User: The target is a DUF3077 domain-containing protein from Ramlibacter, possibly just one domain of it.

Target sequence: MTQPSEGTPVTFGMLQQALDECGQATGFALAGALNTAGTDRSRLLAIAESLQTLTMEGRFPGASGHCMGGIVHGMQSFLMAGEKEEGAPLL

Starting nanobody, numbered sequentially along the chain: EVQLVESGGGVVQPGGSLRLSCVASRIIVRYSRMAWYRQTPGNQRDWLATITSDGSTGYADSVKGRFTVSRDNAKNTVYLQMNSLRPEDTALYYCRDQIYKYWGQGTLVTVSS

Predicted complex (target, then binder):
């Protein structure tokens, strides 16, 4: 994780990275909270898939798209934690 | 609406090389765990290679050192570079998303002597 130096102008790339990282933490926490509240795995997958589709369709323009992409990534990371892969080693 | 479309299959001589492509729609390859499988008639699909969201890769022993999985996140595409092909590599090759469990239609690779 890279943070800008004080006084250095924020580039678009630095903003995108920060939004992605914040989104990932948020998405992981969101999936965890929903799971704790009793939302089953299939519903969590459906939510993540829907957000992914909307993100790819451009429903979240600019900075919000980068944030939502991160949220999708974080939710997917939660869903894959401990997931067994047929024939594949854990990576 | 999710689609995985494989391409690049064909006929090649033993010792040859091919590169397979898998273009994904409505799945973000950068955030996914993508894998390649192959299937011969009468058999189950065999796992070959995986690339995870962080770029880590894993391979089945039968193809390690000969096959390389990679991706181009900007093109939302996963690749399988197959070198030193053998007749036993003849199969239908599938791309798979391991999060949502989608399969592609497959692309045929024939290694003929």
């Amino acid at each position: 994780m890279t943070q800008p130096s004080e006084g250095t102008p924020v580039t678009f790339g630095m903003l995108q990275q920060a939004l992605d990282e914040c989104g990932q933490a948020t998405g992981f926490a969101l999936a965890g909270a929903l799971n704790t509240a009793g939302t089953d795995r299939s519903r969590l997958l459906a939510i993540a898939e829907s957000l992914q589709t909307l993100t790819m369709e451009g429903r979240f323009p600019g900075a919000s798209g980068h944030c939502m992409g991160g949220i999708v990534h974080g939710m997917q990371s939660f869903l894959m934690a401990g997931e067994k892969e047929e024939g594949a080693p854990l990576l | 609406e999710v689609q995985l479309v494989e391409s690049g299959g064909g006929v090649v001589q033993p010792g040859g090389s091919l590169r397979l492509s898998c273009v994904a729609s409505r799945i973000i390859v950068r955030y996914s765990r993508m894998a390649w499988y192959r299937q011969t008639p009468g058999n189950q699909r065999d796992w070959l290679a995986t690339i995870t969201s962080d770029g880590s890769t894993g391979y089945a022993d039968s193809v390690k050192g000969r096959f390389t999985v990679s991706r181009d996140n900007a093109k939302n595409t996963v690749y399988l570079q197959m070198n030193s092909l053998r007749p036993e590599d003849t199969a239908l090759y599938y791309c798979r998303d391991q999060i949502y469990k989608y399969w592609g239609q497959g692309t045929l690779v024939t290694v003929s002597s």

Model: Every structure and binding outcome discussed here is computed rather than measured.

User: Give me a call on the first trial, binder mutations I28V and S53N: keep, cut, or indifferent?

Model: Cut; predicted binding worsens sharply. In the starting design, CDR1's I28 rests against target Q52 and M56, while CDR2's S53 hydrogen-bonds to target H73. The variant has no reliable placement, and either mutation could be responsible.

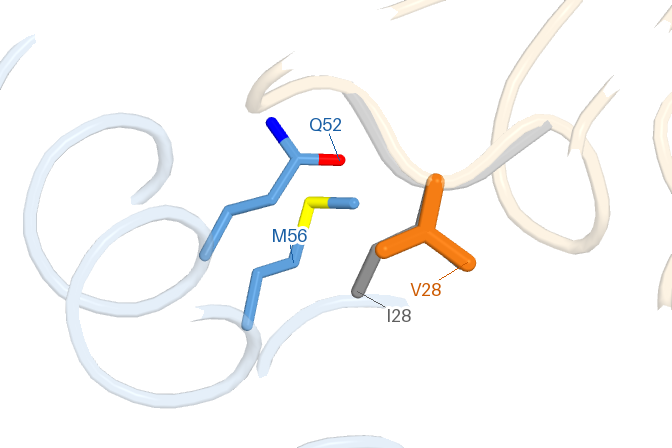
I28V overlaid on the earlier pose near Q52 and M56, with the old side chain gray, the new one orange and target residues blue. Dashes in these pictures mark polar contacts in a single prediction; some don't hold up in repeat predictions, and the text doesn't count them.

User: Is it true that I27Q with Y100R would leave binding unaffected?

Model: No, predicted binding drops steeply. Binder I27 only grazes the target, but Y100 in CDR3 packs against target L45, E49 and Q76, hydrogen-bonding to Q76 and the E49 backbone. Losing that ring is the likelier cause, though the variant's uncertain pose cannot confirm it.

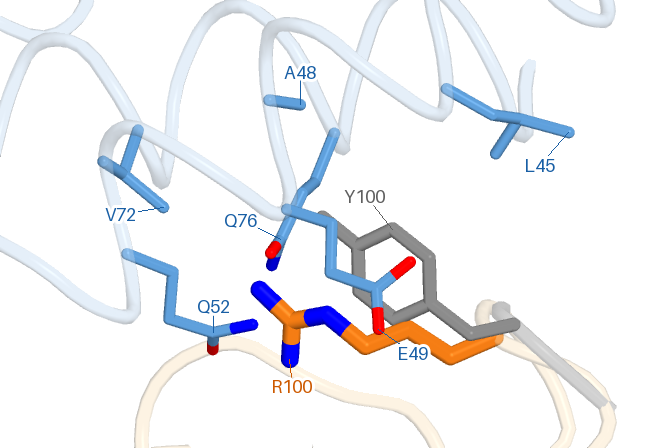
Y100R overlaid on the earlier pose near target L45, E49 and Q76.

User: Would I27T with K101R make a stronger or weaker candidate?

Model: Much weaker, the predictions suggest. Binder K101 forms a salt bridge with target E83. Arginine preserves the charge, yet no dependable pose emerges, and the old contacts don't explain why.

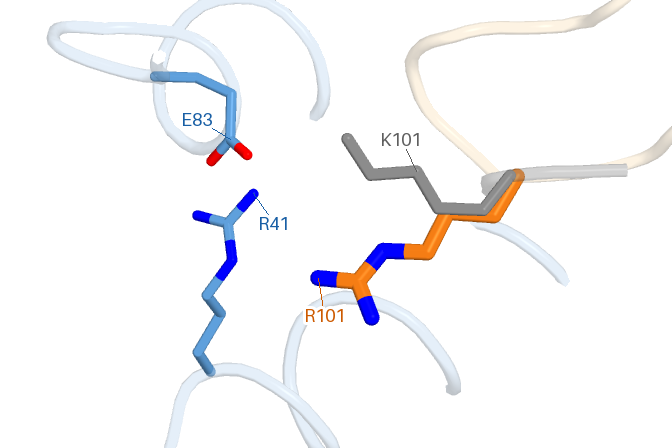
K101R overlaid on the earlier pose near target R41 and E83.

User: Is Y31F with Y100V an upgrade over the baseline?

Model: No, it is a large predicted downgrade. Binder Y31 hydrogen-bonds to target D20 and lies against G69 and H73. Phenylalanine drops its hydroxyl, while valine removes Y100's ring and hydroxyl. The complex is unresolved, and the two effects are inseparable.

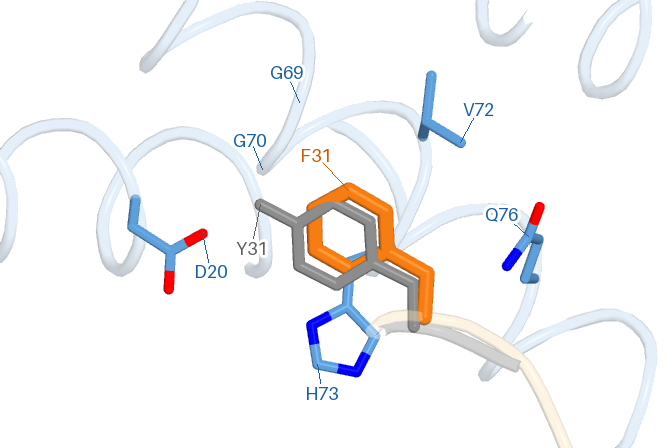
Y31F overlaid on the earlier pose near target D20, G69 and H73.

User: What does Y100W alone do to affinity?

Model: It lowers predicted affinity. The binder adopts a different pose, with tryptophan against target G69 and H73 instead of L45, E49 and Q76. The original site apparently needs tyrosine's size or hydroxyl, beyond just an aromatic ring.

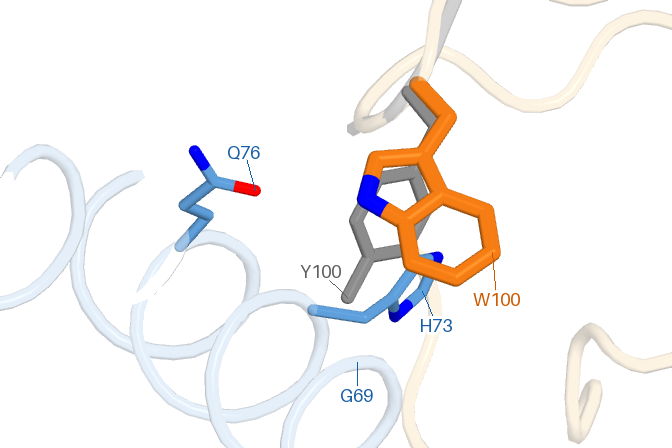
Y100W near target G69, H73 and Q76, with the old binder overlaid on the new pose.

User: Would Y31L with S56M help or hurt?

Model: It is predicted to hurt badly. Leucine cannot make Y31's side-chain hydrogen bond to target D20, and binder S56 has no stable contact to lose. With no trustworthy pose, the cause stays open.

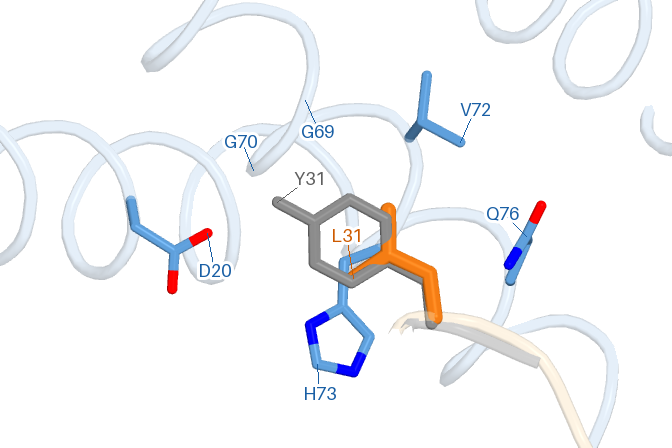
Y31L overlaid on the earlier pose near target D20, G69 and H73.

User: Keep or cut R26N with I99L?

Model: Keep; predicted binding improves, making this the baseline. Binder I99 touches target Q76 and M80, whereas leucine also reaches L45 and L79. Branching farther from the backbone may suit this hydrophobic patch, although neither mutation is tested alone. The gain comes despite two lost salt bridges, from binder R26 to target E57 and binder R33 to target E85.

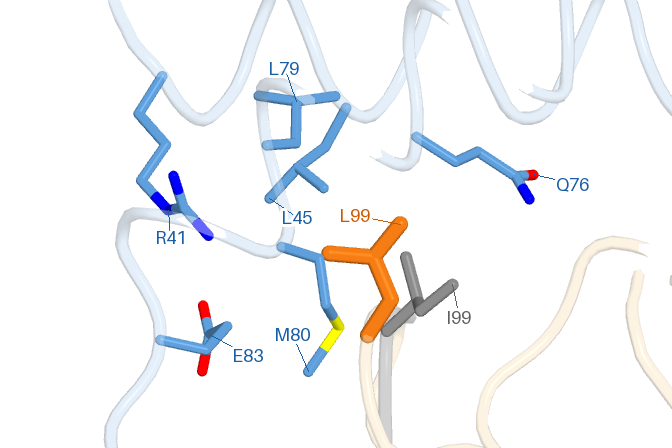
I99L among target L45, Q76, L79 and M80.

User: Would T52E with Y100V leave binding unchanged?

Model: No, predicted binding falls far, with no convincing pose. Binder T52 has no persistent contact, while Y100 now also packs against target A48. Both variants containing Y100V fare badly, which suggests valine cannot fill that site.

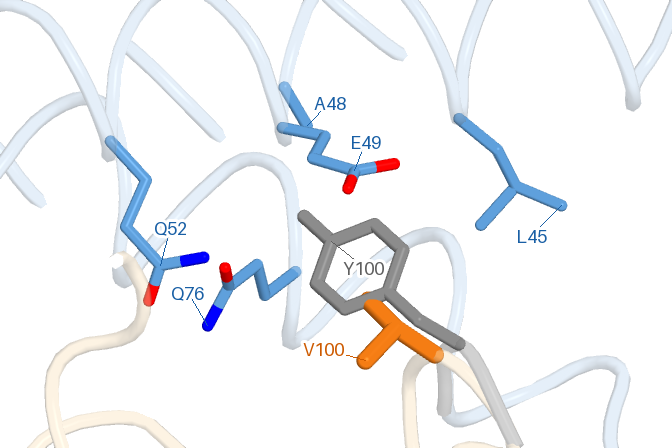
Y100V overlaid on the earlier pose near target L45, A48, E49 and Q76.

User: Is Y100K a stronger or weaker candidate?

Model: Far weaker, as modelled, and its placement is uncertain. Lysine might seem a match for target E49, but tyrosine's hydrogen bond there is to the backbone. A flexible charged chain probably cannot replace the ring's packing.

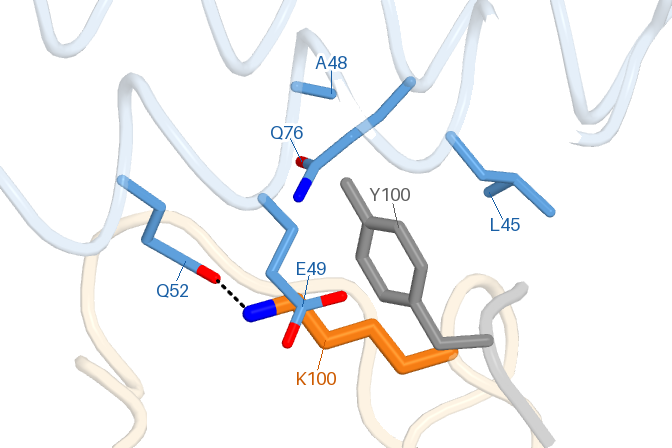
Y100K near target L45, E49 and Q76.

User: Is L99F an upgrade?

Model: No, it is a major predicted downgrade, leaving no well-defined complex. Leucine fits among target L45, Q76, L79 and M80. Phenylalanine is also hydrophobic, so its larger, rigid ring is presumably the problem.

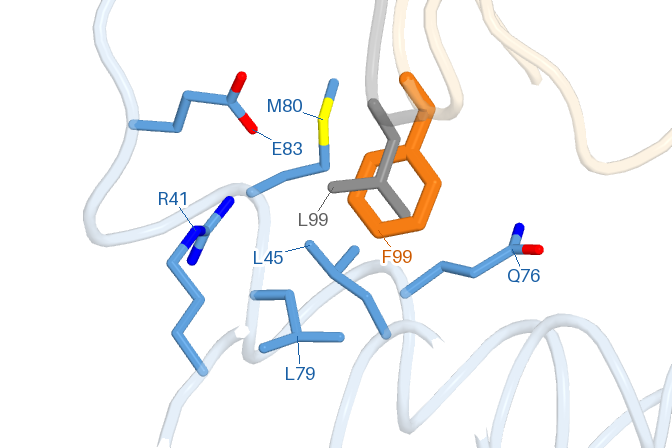
L99F near target L45, Q76, L79 and M80.

User: What do I28M and R33T together do to affinity?

Model: They raise predicted affinity, and both enter the baseline. Binder M28 keeps the backbone hydrogen bond to target Q52 and the packing on Q52 and M56, while extending to V72. T33 only brushes target M80, where arginine packs. Methionine's reach plausibly helps, but the credit belongs to the pair.

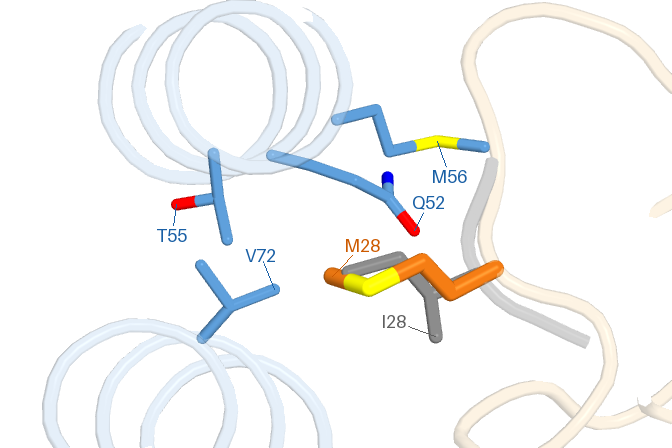
I28M beside target Q52, M56 and V72.

User: Would M28D with T33R help or hurt?

Model: Hurt, according to the prediction. Binder R33 regains packing on target M80. D28 retains the backbone bond and the M56 contact but stops packing on Q52 and V72, and binder Y31 loses target G69. A short, charged side chain seems ill suited to this largely nonpolar spot.

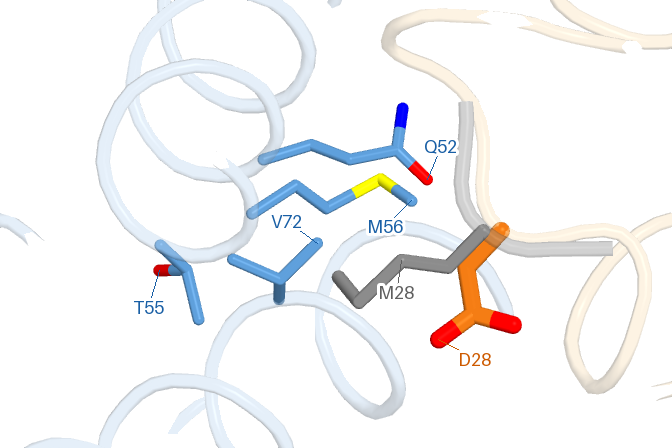
M28D beside target Q52, M56 and V72.

User: What is your call on N26F with K101R?

Model: Cut; predicted binding worsens. Binder N26 only skims the target, whereas phenylalanine packs on target T53 and E57. R101 keeps the E83 salt bridge and adds a hydrogen bond to the target's K84 backbone. These added contacts don't explain the decline.

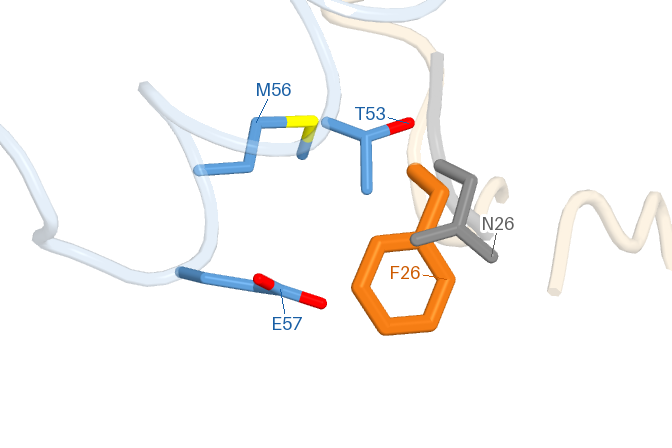
N26F beside target T53, M56 and E57.

User: Is binding unaffected by S32R with K101L?

Model: No, it is predicted to drop heavily, with no settled pose. Binder S32 lightly touches target Q52 and Q76, where arginine might crowd the interface, and leucine cannot form K101's salt bridge to target E83. Either could matter.

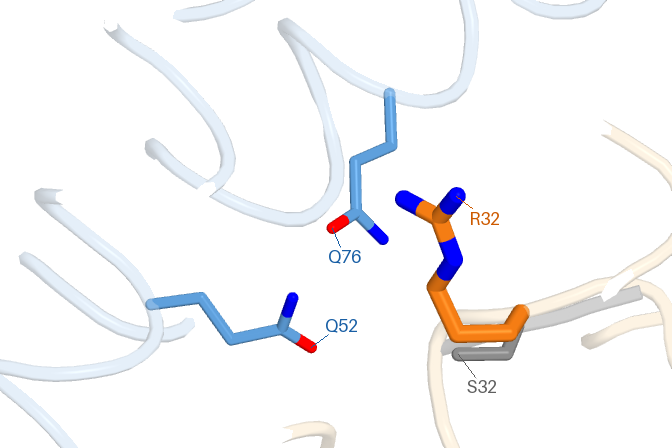
S32R overlaid on the earlier pose near target Q52 and Q76.

User: Would K101G alone be stronger or weaker?

Model: Much weaker, by prediction. The salt bridge to target E83 disappears, and packing is lost elsewhere: binder M28, W47 and T52 lose target V72, A88 and L91, respectively. Lysine may steady the whole interface, though glycine's flexibility could also loosen CDR3.

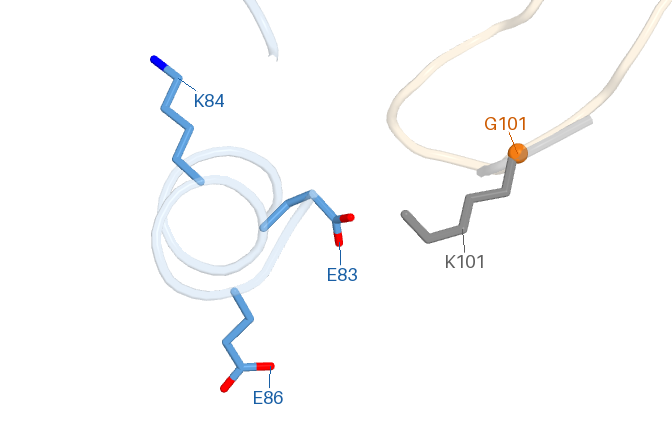
K101G near target E83, K84 and E86.

User: Does M28P with L99V upgrade the baseline?

Model: No, it is a steep predicted downgrade without a credible pose. Proline constrains the backbone where binder M28 bonds to target Q52, and valine may be too short to reach target L45 and L79. Their shares are unknown.

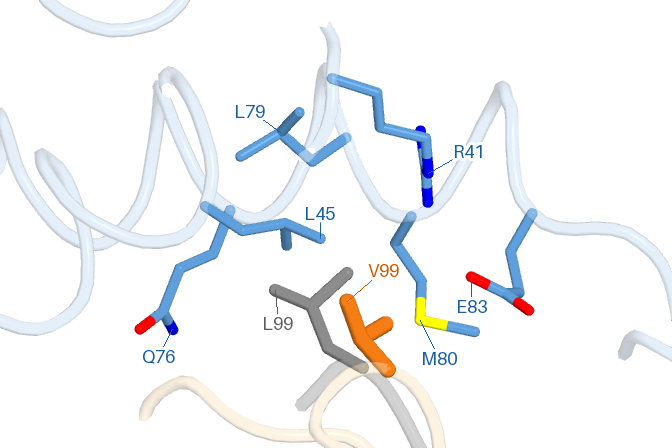
L99V overlaid on the earlier pose near target L45, L79 and M80.

User: What does T57A with L99F do to affinity?

Model: It greatly lowers predicted affinity, and the binder has no firm placement. Binder T57 makes only a glancing contact with target L91. L99F already fares badly alone, so disrupting leucine's fit could be explanation enough.

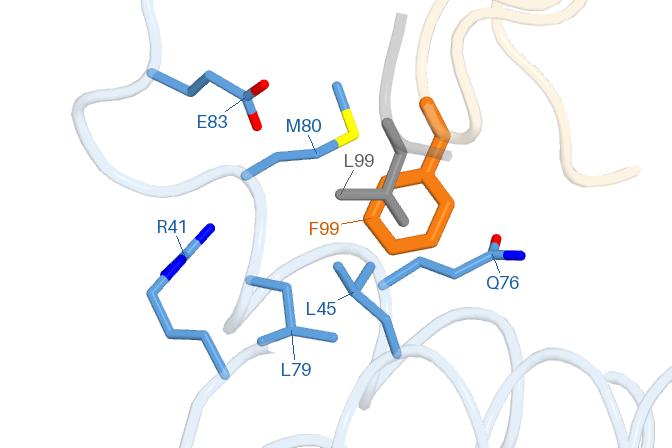
L99F near target L45, Q76, L79 and M80.

User: Would Y31S help or hurt?

Model: It is predicted to help, and it joins the baseline. Serine gives up tyrosine's contacts with target D20 and G69 but still packs on H73 and hydrogen-bonds to Q76. Binder R30 now forms a salt bridge with D20, and N26 gains a backbone hydrogen bond to target Q52, while I27 loses its Q52 contact. A small polar residue may let CDR1 settle better, which could also explain why variants with phenylalanine or leucine here show no such benefit.

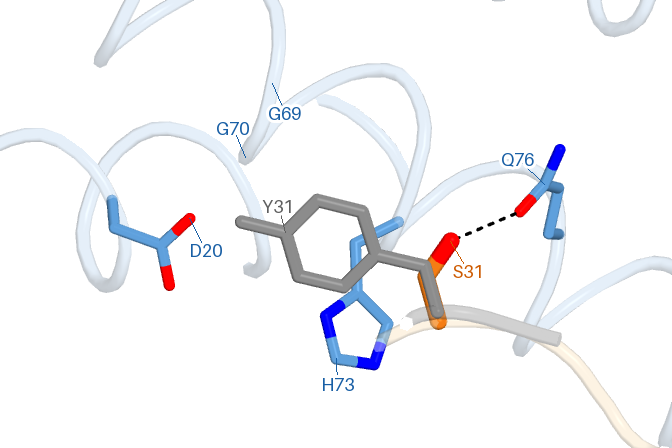
Y31S near target D20, G69, H73 and Q76.

User: Which design is best overall?

Model: The one carrying R26N, I28M, Y31S, R33T and I99L. Its predicted binding is far better than the starting design's, with a confidently modelled interface.

Final sequence: EVQLVESGGGVVQPGGSLRLSCVASNIMVRSSTMAWYRQTPGNQRDWLATITSDGSTGYADSVKGRFTVSRDNAKNTVYLQMNSLRPEDTALYYCRDQLYKYWGQGTLVTVSS

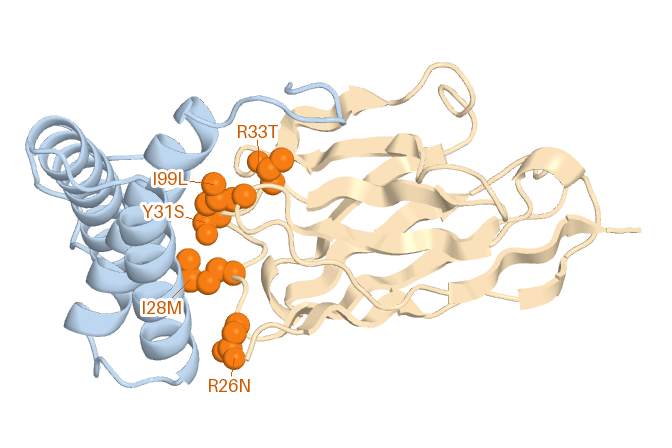
The final complex, with the target pale blue, the binder pale orange and side chains that differ from the start as orange spheres.

User: What does this target want from a binder?

Model: In CDR3, the predictions favor leucine at 99 against target L45, L79 and M80, tyrosine at 100 bonding to target E49 and Q76, and lysine at 101 paired with target E83. In CDR1, they favor a long hydrophobic side chain at 28 reaching target M56 and V72, and serine at 31, with R30 meeting target D20. Binder Y102 also bonds to target E49, while W47, T50 and T52 pack on the target's tail, though none is mutated alone.

The predictions disfavor replacing Y100, putting a bulky ring at 99 or removing K101's side chain. Aspartate or proline at 28 also looks unfavorable, on evidence from paired mutations. The starting salt bridges to target E57 and E85 appear dispensable, and extra contacts alone do not guarantee better predicted binding.